# Substitutions in an antibody Fv against S-adenosylmethionine decarboxylase

The starting design is an antibody Fv that sits across helices and adjoining loops of a bacterial S-adenosylmethionine decarboxylase. All structures and binding effects here are computed predictions, not measurements.

Target sequence: MSYGTELIIDLYKCDESKFTRESIKDWLDELCELIDMEQEDLHFWDYEDVPESEIPYDQPHLIGTSAVQFITTSDIVIHTLEILKEAYINIFTCKDLDSIKAVTFTKDWFGAGQYEYQTIFRGRKSKI

Starting design: VH: QVQLQESGPGLVKPSETLSLTCTVSGFSVSSHSLHWVRQAPGKGLEWLGVILRKGSTYYNTPFTSRLTISVDTSKNQFSLKLSSVTAADTAVYYCARSESQALQHWGQGTLVTVSS VL: EIVLTQSPDFQSVTPKEKVTITCRASQSVSKFLHWYQQKPDQSPKLLIKHANQLESGIPSRFSGSGSGTDFTLTINSLEAEDAATYYCQQNLGFIETFGQGTKLEIK

Here is the predicted structure of the unmutated complex.
Amino acid sequence: MSYGTELIIDLYKCDESKFTRESIKDWLDELCELIDMEQEDLHFWDYEDVPESEIPYDQPHLIGTSAVQFITTSDIVIHTLEILKEAYINIFTCKDLDSIKAVTFTKDWFGAGQYEYQTIFRGRKSKI
Amino acid sequence: QVQLQESGPGLVKPSETLSLTCTVSGFSVSSHSLHWVRQAPGKGLEWLGVILRKGSTYYNTPFTSRLTISVDTSKNQFSLKLSSVTAADTAVYYCARSESQALQHWGQGTLVTVSS
Amino acid sequence: EIVLTQSPDFQSVTPKEKVTITCRASQSVSKFLHWYQQKPDQSPKLLIKHANQLESGIPSRFSGSGSGTDFTLTINSLEAEDAATYYCQQNLGFIETFGQGTKLEIK
């Protein structure tokens, strides 16, 4: 049995007001319901508890919120970039994945003006 | 007990707006994806659209310019408005709730006739 | 638009016999296909979700199979109350479609 699928979504020209922890959590809750994934632990990383003087505002590629949502059948990762208005998403699962629903919902949620996606099958003899 | 019940006028004149309400009980309208489906007399089922828990809507392609689905959380209702109706819009209209990606709960349906 | 074509449109069947209804999708829908039963003047009732998962409370004589473009609903030993119209439905992505229906009558 092949292991599964990795869906890669790259979003551009997003609505950066949607890059908050609360919005990302709401996106994950709805996404997991839509694609029938059971949520486990959710972990965030951003500069919330970092002193203002230590935040690298002059490096736009570092300014954002990252999250890992564990699901029973692997994980979902997001990296948002507020200054660049971009988001980078991986959905990795051994379950059947409705990639069209995942992409459509995700681009709409973050208000993406442009987006790209691709699917990679994982595991030996994964074409079954 | 999860229940959905359609209500609205049974007769609508051509070119006017068809307006229906689905009243739900046993759950909040904001807790599940909610659908409208219709069935013309003697014909099959036609999916119209969905409103998601967080308010996003997706409409079947022929209806994108005429259909609005909305939620009233204070009344625990969601609604359908279909503008510029013709006789082709005569049908039984069902509201339904999805759970685990399938339509598990349906209202009883209400017949709407478009006639002068 | 994903078109679902059911076969046959109509079937008249003797009780206790095996019934097979097919649904063909115009493009792959993976396993995102569901089956509904509708009796006269009633709302549709979910039987099978995700091609082969029997819904709670549905008799075990109902089963589903298939993936991609070709799907089958089977009733192993037909009962009188199974006289109804049966629909397949796909929900790959957000735009959903139903098959045209298969009407099943008891001889």

Numbering is sequential along each chain. In heavy-chain CDR-H2, Arg53 and Lys54 form salt bridges with target Glu30 and Asp26, Leu52 rests on target Leu34 and Phe105, and Tyr58 reaches target Asp108. Heavy-chain Gln101, in CDR-H3, lies beside target Asp36. Light-chain CDR-L1 and CDR-L3 cover the target from Asp96 to Phe105.

Each mutant is made from, and compared with, the working design, meaning the best design so far.

## Heavy-chain glutamine 101 to glutamate

Heavy-chain Gln101 hydrogen-bonds to the backbone of target Leu34 and lies against target Asp36. Glutamate here is predicted to reduce affinity, so the working design stays.

The mutant takes a different pose, in which Glu101 forms a salt bridge with target Lys101 but comes close to target Asp98. Glutamate cannot donate the hydrogen bond that glutamine's amide can, and its charge probably suits these acidic surroundings poorly.

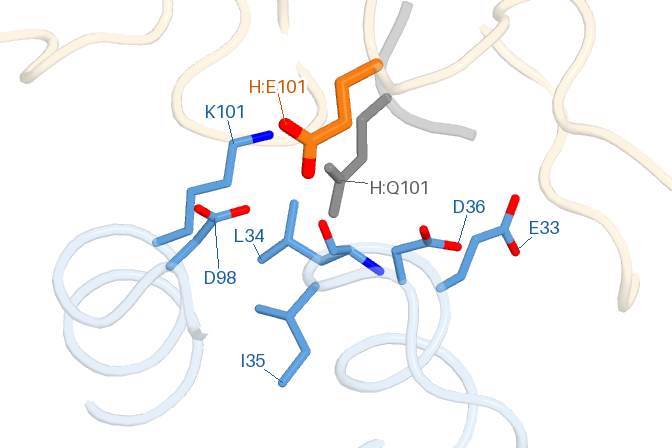
Heavy-chain glutamine 101 (gray) to glutamate (orange), with target Leu34, Asp36, Asp98 and Lys101 in blue. These views use one predicted model apiece and draw its polar contacts as dashes; the text follows the consensus of the predictions, so the two can differ.

## Light-chain leucine 92 to aspartate

Light-chain Leu92, in CDR-L3, rests on target Ile100. The aspartate form is predicted to grip the target far less tightly and is dropped.

No reliable bound arrangement emerges. A short, charged side chain is plausibly a poor partner for isoleucine, especially with target Asp98 nearby.

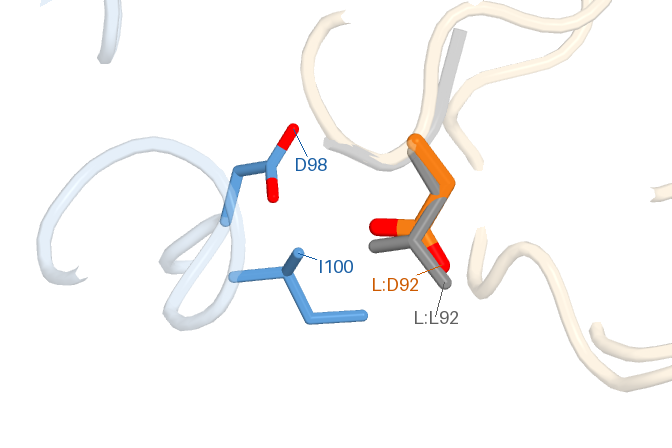
Light-chain leucine 92 to aspartate, with target Asp98 and Ile100.

## Heavy-chain glutamine 101 to glutamate; light-chain leucine 92 to glutamine

Consider replacing both heavy-chain Gln101, which meets target Leu34 and Asp36, and light-chain Leu92, which meets target Ile100. Predicted affinity is greatly lowered, and neither substitution is kept.

Heavy-chain Glu101 lacks the backbone hydrogen bond and presses against the like charge of target Asp36. Light-chain Gln92 trades its packing for a hydrogen bond to target Asp98. Repulsion is a likely cause, though this mutant does not separate the two substitutions.

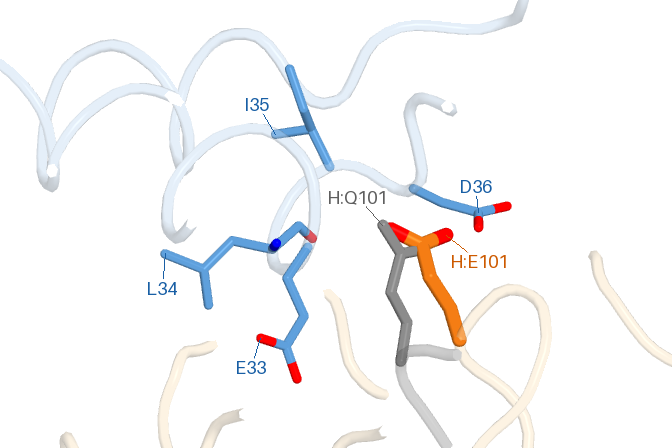
Heavy-chain glutamine 101 to glutamate, with target Glu33, Leu34, Ile35 and Asp36.

## Heavy-chain serine 33 to lysine and leucine 52 to tyrosine; light-chain glycine 93 to glutamate and phenylalanine 94 to asparagine

Heavy-chain Ser33 grazes target Glu30, and the backbone of light-chain Gly93 hydrogen-bonds to target Asp98. Heavy-chain Leu52 and light-chain Phe94 both cover target Leu34 and Phe105. The mutant is modelled as associating far less readily and is discarded.

Its placement is too uncertain to give contacts. Disturbing the hydrophobic cover and adding an acid near target Asp98 could both contribute.

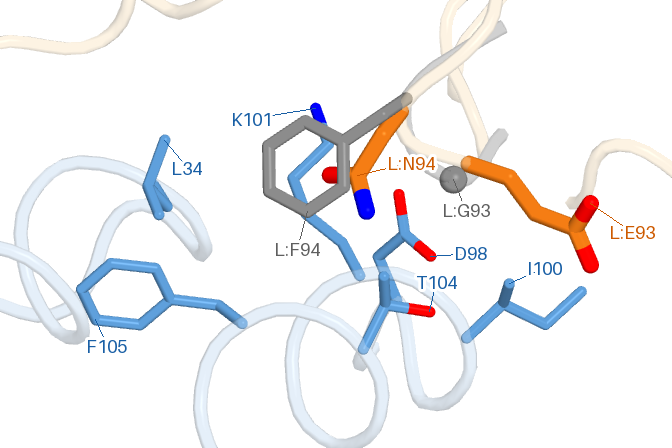
Light-chain phenylalanine 94 to asparagine and glycine 93 to glutamate, laid onto the working design's pose, with target Leu34, Asp98 and Phe105.

## Light-chain serine 30 to tyrosine

Light-chain Ser30, in CDR-L1, only brushes target Asp96. Tyrosine is predicted to roughly preserve affinity, and the working design keeps serine.

The pose shifts, and Tyr30 meets target Ile100. The heavy chain gains hydrogen bonds to target Glu33, while its Leu52 leaves target Leu34 and Phe105. The gains and losses may cancel.

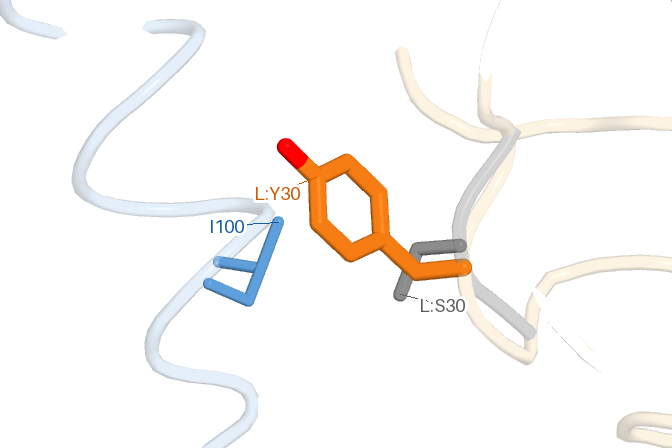
Light-chain serine 30 to tyrosine near target Ile100, with the earlier binder laid onto the new pose.

## Heavy-chain leucine 52 to histidine and tyrosine 58 to leucine; light-chain lysine 31 to glutamate and phenylalanine 94 to methionine

Heavy-chain Leu52 and light-chain Phe94 share the patch at target Leu34 and Phe105. Heavy-chain Tyr58 touches target Thr104 and hydrogen-bonds to target Asp108, while light-chain Lys31 skims target Asp96. This form is expected to hold the target far less tightly and is set aside.

The complex cannot be modelled with confidence. Polarity on the patch, loss of the tyrosine hydroxyl and a new acid near target Asp96 are all possible causes.

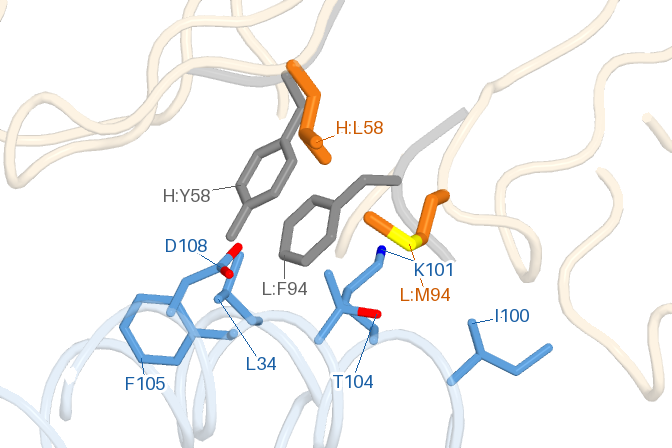
Light-chain phenylalanine 94 to methionine and heavy-chain tyrosine 58 to leucine, laid onto the working design's pose, with target Leu34, Thr104, Phe105 and Asp108.

## Heavy-chain serine 100 to lysine; light-chain serine 30 to glutamate, phenylalanine 32 to tyrosine and isoleucine 95 to leucine

Light-chain Phe32 lies along target Asp96, Leu97 and Asp98, and light-chain Ser30 just reaches that Asp96. Heavy-chain Ser100 and light-chain Ile95 make no lasting contact. Computed affinity is raised, and all four substitutions enter the working design.

Light-chain Tyr32 packs against target Asp98 and hydrogen-bonds to its backbone. Light-chain Glu30 grazes target Leu97, and the other two positions still have no steady partner. The backbones of heavy-chain Arg53 and Lys54 gain hydrogen bonds to target Glu30. The added hydroxyl is a plausible contributor, but its effect is not isolated.

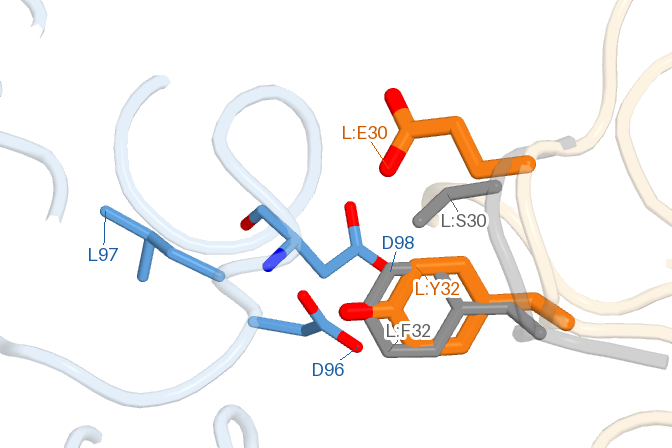
Light-chain phenylalanine 32 to tyrosine and serine 30 to glutamate, with target Asp96, Leu97 and Asp98.

## Heavy-chain serine 98 to threonine; light-chain phenylalanine 94 to leucine

Heavy-chain Ser98 has no consistent contact, whereas light-chain Phe94 sits among target Leu34, Lys101, Thr104 and Phe105. The mutant is predicted to associate more readily, and both substitutions are carried forward.

Light-chain Leu94 keeps the same partners. Heavy-chain Lys54 adds a salt bridge to target Asp29, and heavy-chain Gln101 a hydrogen bond to the backbone of target Glu33. The smaller leucine may let the Fv settle better, or threonine may adjust CDR-H3.

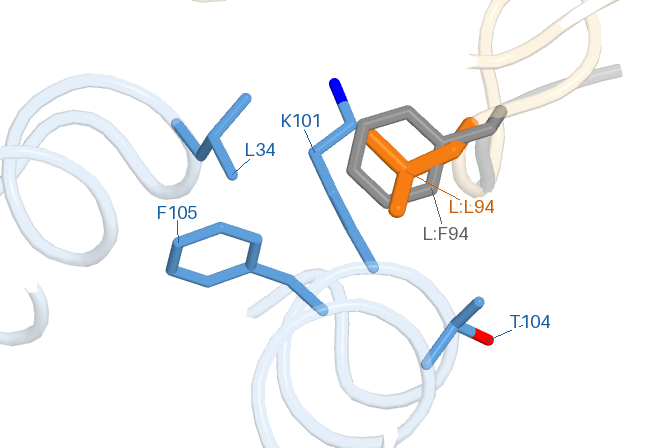
Light-chain phenylalanine 94 to leucine, with target Leu34, Lys101, Thr104 and Phe105.

## Light-chain tyrosine 32 to aspartate and asparagine 91 to isoleucine

Light-chain Tyr32 engages target Asp98, and the backbone of light-chain Asn91 hydrogen-bonds to target Lys101. The substitutions are predicted to reduce affinity and are not adopted.

Ile91 retains its backbone bond. Asp32 loses the tyrosine's packing and hydrogen bond and puts negative charge beside target Asp98, making it the likelier cause.

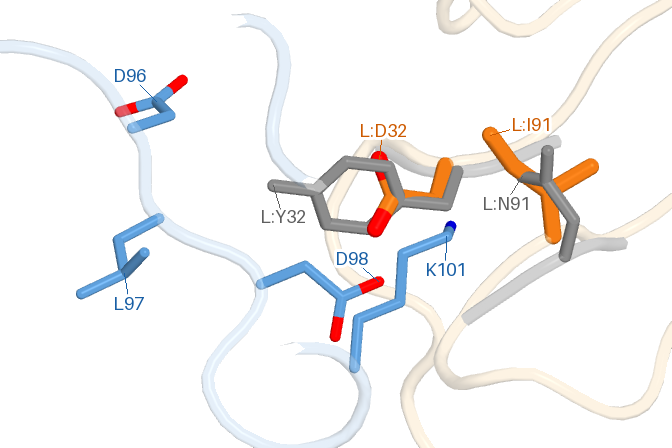
Light-chain tyrosine 32 to aspartate and asparagine 91 to isoleucine, with target Asp96, Leu97, Asp98 and Lys101.

## Heavy-chain lysine 54 to aspartate

Heavy-chain Lys54 forms salt bridges with target Asp26 and Asp29 and lies against target Glu30 and Trp109. The aspartate form is predicted to grip far less tightly, so lysine stays.

Asp54 touches target Phe105 and Trp109 but none of those acids. Charge reversal probably drives it from the cluster, and a new salt bridge between heavy-chain Lys100 and target Asp36 does not appear to compensate.

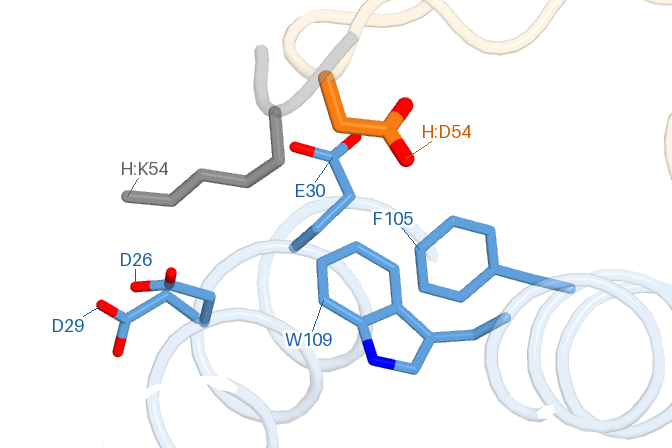
Heavy-chain lysine 54 to aspartate, with target Asp26, Asp29, Glu30, Phe105 and Trp109.

## Heavy-chain arginine 53 to isoleucine

Heavy-chain Arg53 lies across target Glu30 and Glu33, forms a salt bridge with the former and hydrogen-bonds to the backbone of target Asp29. With isoleucine, predicted affinity is raised, and the mutant becomes the working design.

Ile53 packs against target Asp29, Glu30 and Glu33 and retains a backbone hydrogen bond to that Glu30. Heavy-chain Ser33 gains hydrogen bonds to target Glu33, although heavy-chain Gln101 loses its bonds to the target backbone. A compact side chain may fit this helix well enough to outweigh the lost salt bridge.

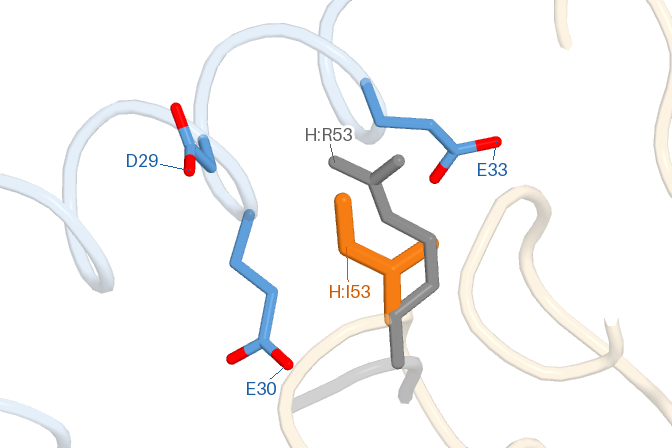
Heavy-chain arginine 53 to isoleucine, with target Asp29, Glu30 and Glu33.

## Light-chain leucine 92 to glutamine

Light-chain Leu92 still rests on target Ile100. The glutamine mutant is expected to associate about as readily, and leucine remains.

Gln92 also packs against that isoleucine, while heavy-chain Gln101 loses a hydrogen bond to target Lys101. Being neutral and longer than aspartate, glutamine can apparently stand in for leucine. This points toward heavy-chain Glu101 as the problem in the earlier double mutant, though the background differs.

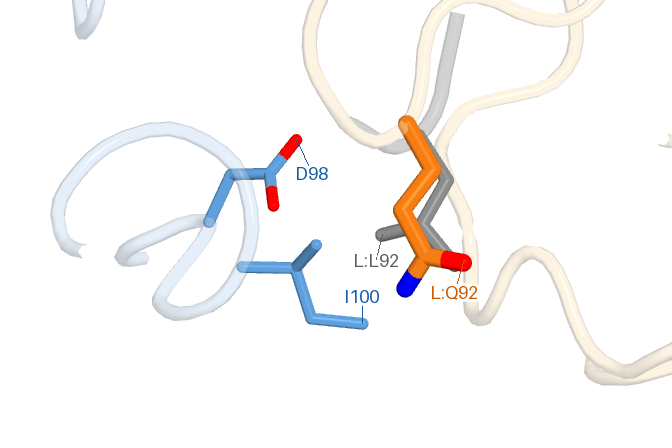
Light-chain leucine 92 to glutamine, with target Asp98 and Ile100.

## Heavy-chain glutamine 101 to glutamate, in the updated background

Heavy-chain Gln101 now touches target Asp36 and hydrogen-bonds to target Lys101. Glutamate is predicted to reduce affinity sharply and is not kept.

The pose shifts, leaving Glu101 in only faint contact with target Leu34. Heavy-chain Leu52 and Tyr58 move onto target Trp109, and heavy-chain Ser33 loses its bonds to target Glu33. Repulsion from nearby acids probably outweighs any attraction to the target's lysine.

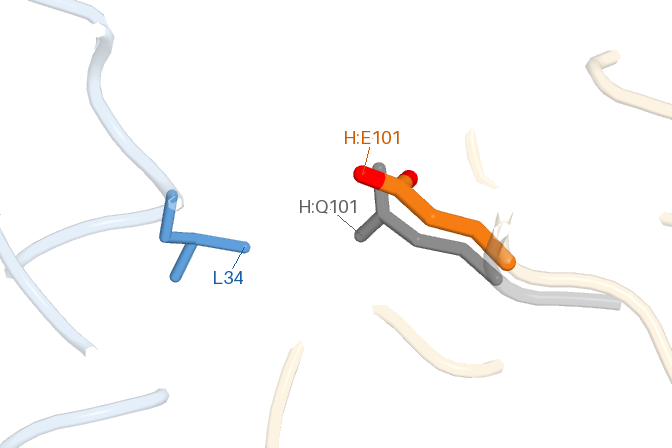
Heavy-chain glutamine 101 to glutamate near target Leu34, with the earlier binder laid onto the new pose.

## Heavy-chain lysine 54 to tyrosine and lysine 100 to arginine

Heavy-chain Lys54 pairs with target Asp26 and Asp29, while heavy-chain Lys100 scarcely reaches target Asp36. This form is predicted to grip less tightly, and both lysines stay.

Tyr54 keeps the packing and hydrogen-bonds to target Asp29, but the salt bridges are gone, as are the bonds from heavy-chain Ser33 to target Glu33. Heavy-chain Arg100 remains peripheral, so the lost charge at position 54 is the more likely explanation.

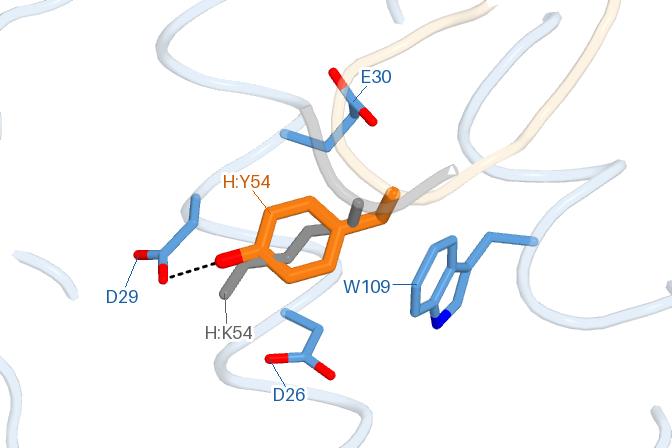
Heavy-chain lysine 54 to tyrosine, with target Asp26, Asp29, Glu30 and Trp109.

## The combined substitutions

The best design is the mutant that introduces heavy-chain arginine 53 to isoleucine. It also carries heavy-chain Thr98 and Lys100 and light-chain Glu30, Tyr32, Leu94 and Leu95. Its interface is modelled with confidence, and it is predicted to bind far better than the starting design.

Final design: VH: QVQLQESGPGLVKPSETLSLTCTVSGFSVSSHSLHWVRQAPGKGLEWLGVILIKGSTYYNTPFTSRLTISVDTSKNQFSLKLSSVTAADTAVYYCARTEKQALQHWGQGTLVTVSS VL: EIVLTQSPDFQSVTPKEKVTITCRASQSVEKYLHWYQQKPDQSPKLLIKHANQLESGIPSRFSGSGSGTDFTLTINSLEAEDAATYYCQQNLGLLETFGQGTKLEIK

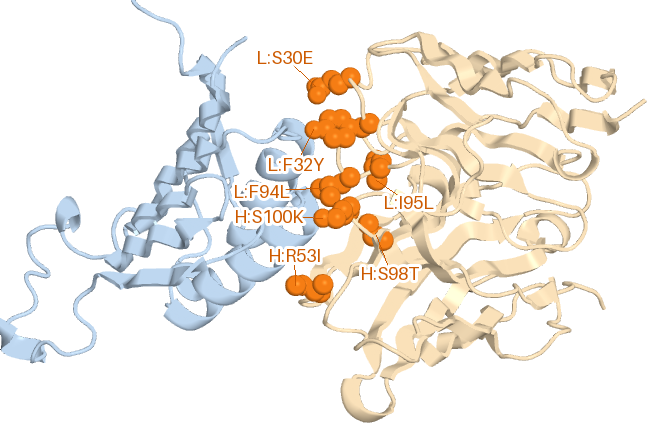
The whole final complex, with the target pale blue, the binder pale orange and side chains that differ from the start as orange spheres.

On the target's acidic helix, the predictions favor a positive side chain at heavy-chain 54, facing target Asp26 and Asp29. At neighboring heavy-chain 53 they prefer isoleucine's packing to arginine's charge. Small heavy-chain residues supply hydrogen bonds, Ser33 to target Glu33, and Gly55 and Ser56 to target Glu30.

The favored design covers target Leu34 and Phe105 with leucines at heavy-chain 52 and light-chain 94, while either leucine or glutamine at light-chain 92 serves against target Ile100. Neutral hydrogen-bonding groups surround this patch: light-chain Tyr32 and the Gly93 backbone at target Asp98, heavy-chain Tyr58 at target Asp108, and heavy-chain Gln101 at target Lys101.

The predictions disfavor acidic side chains at heavy-chain 54 and 101 and light-chain 92. With less certainty, because the evidence comes from combined substitutions, they also disfavor an acid at light-chain 32 and polar side chains over the hydrophobic patch.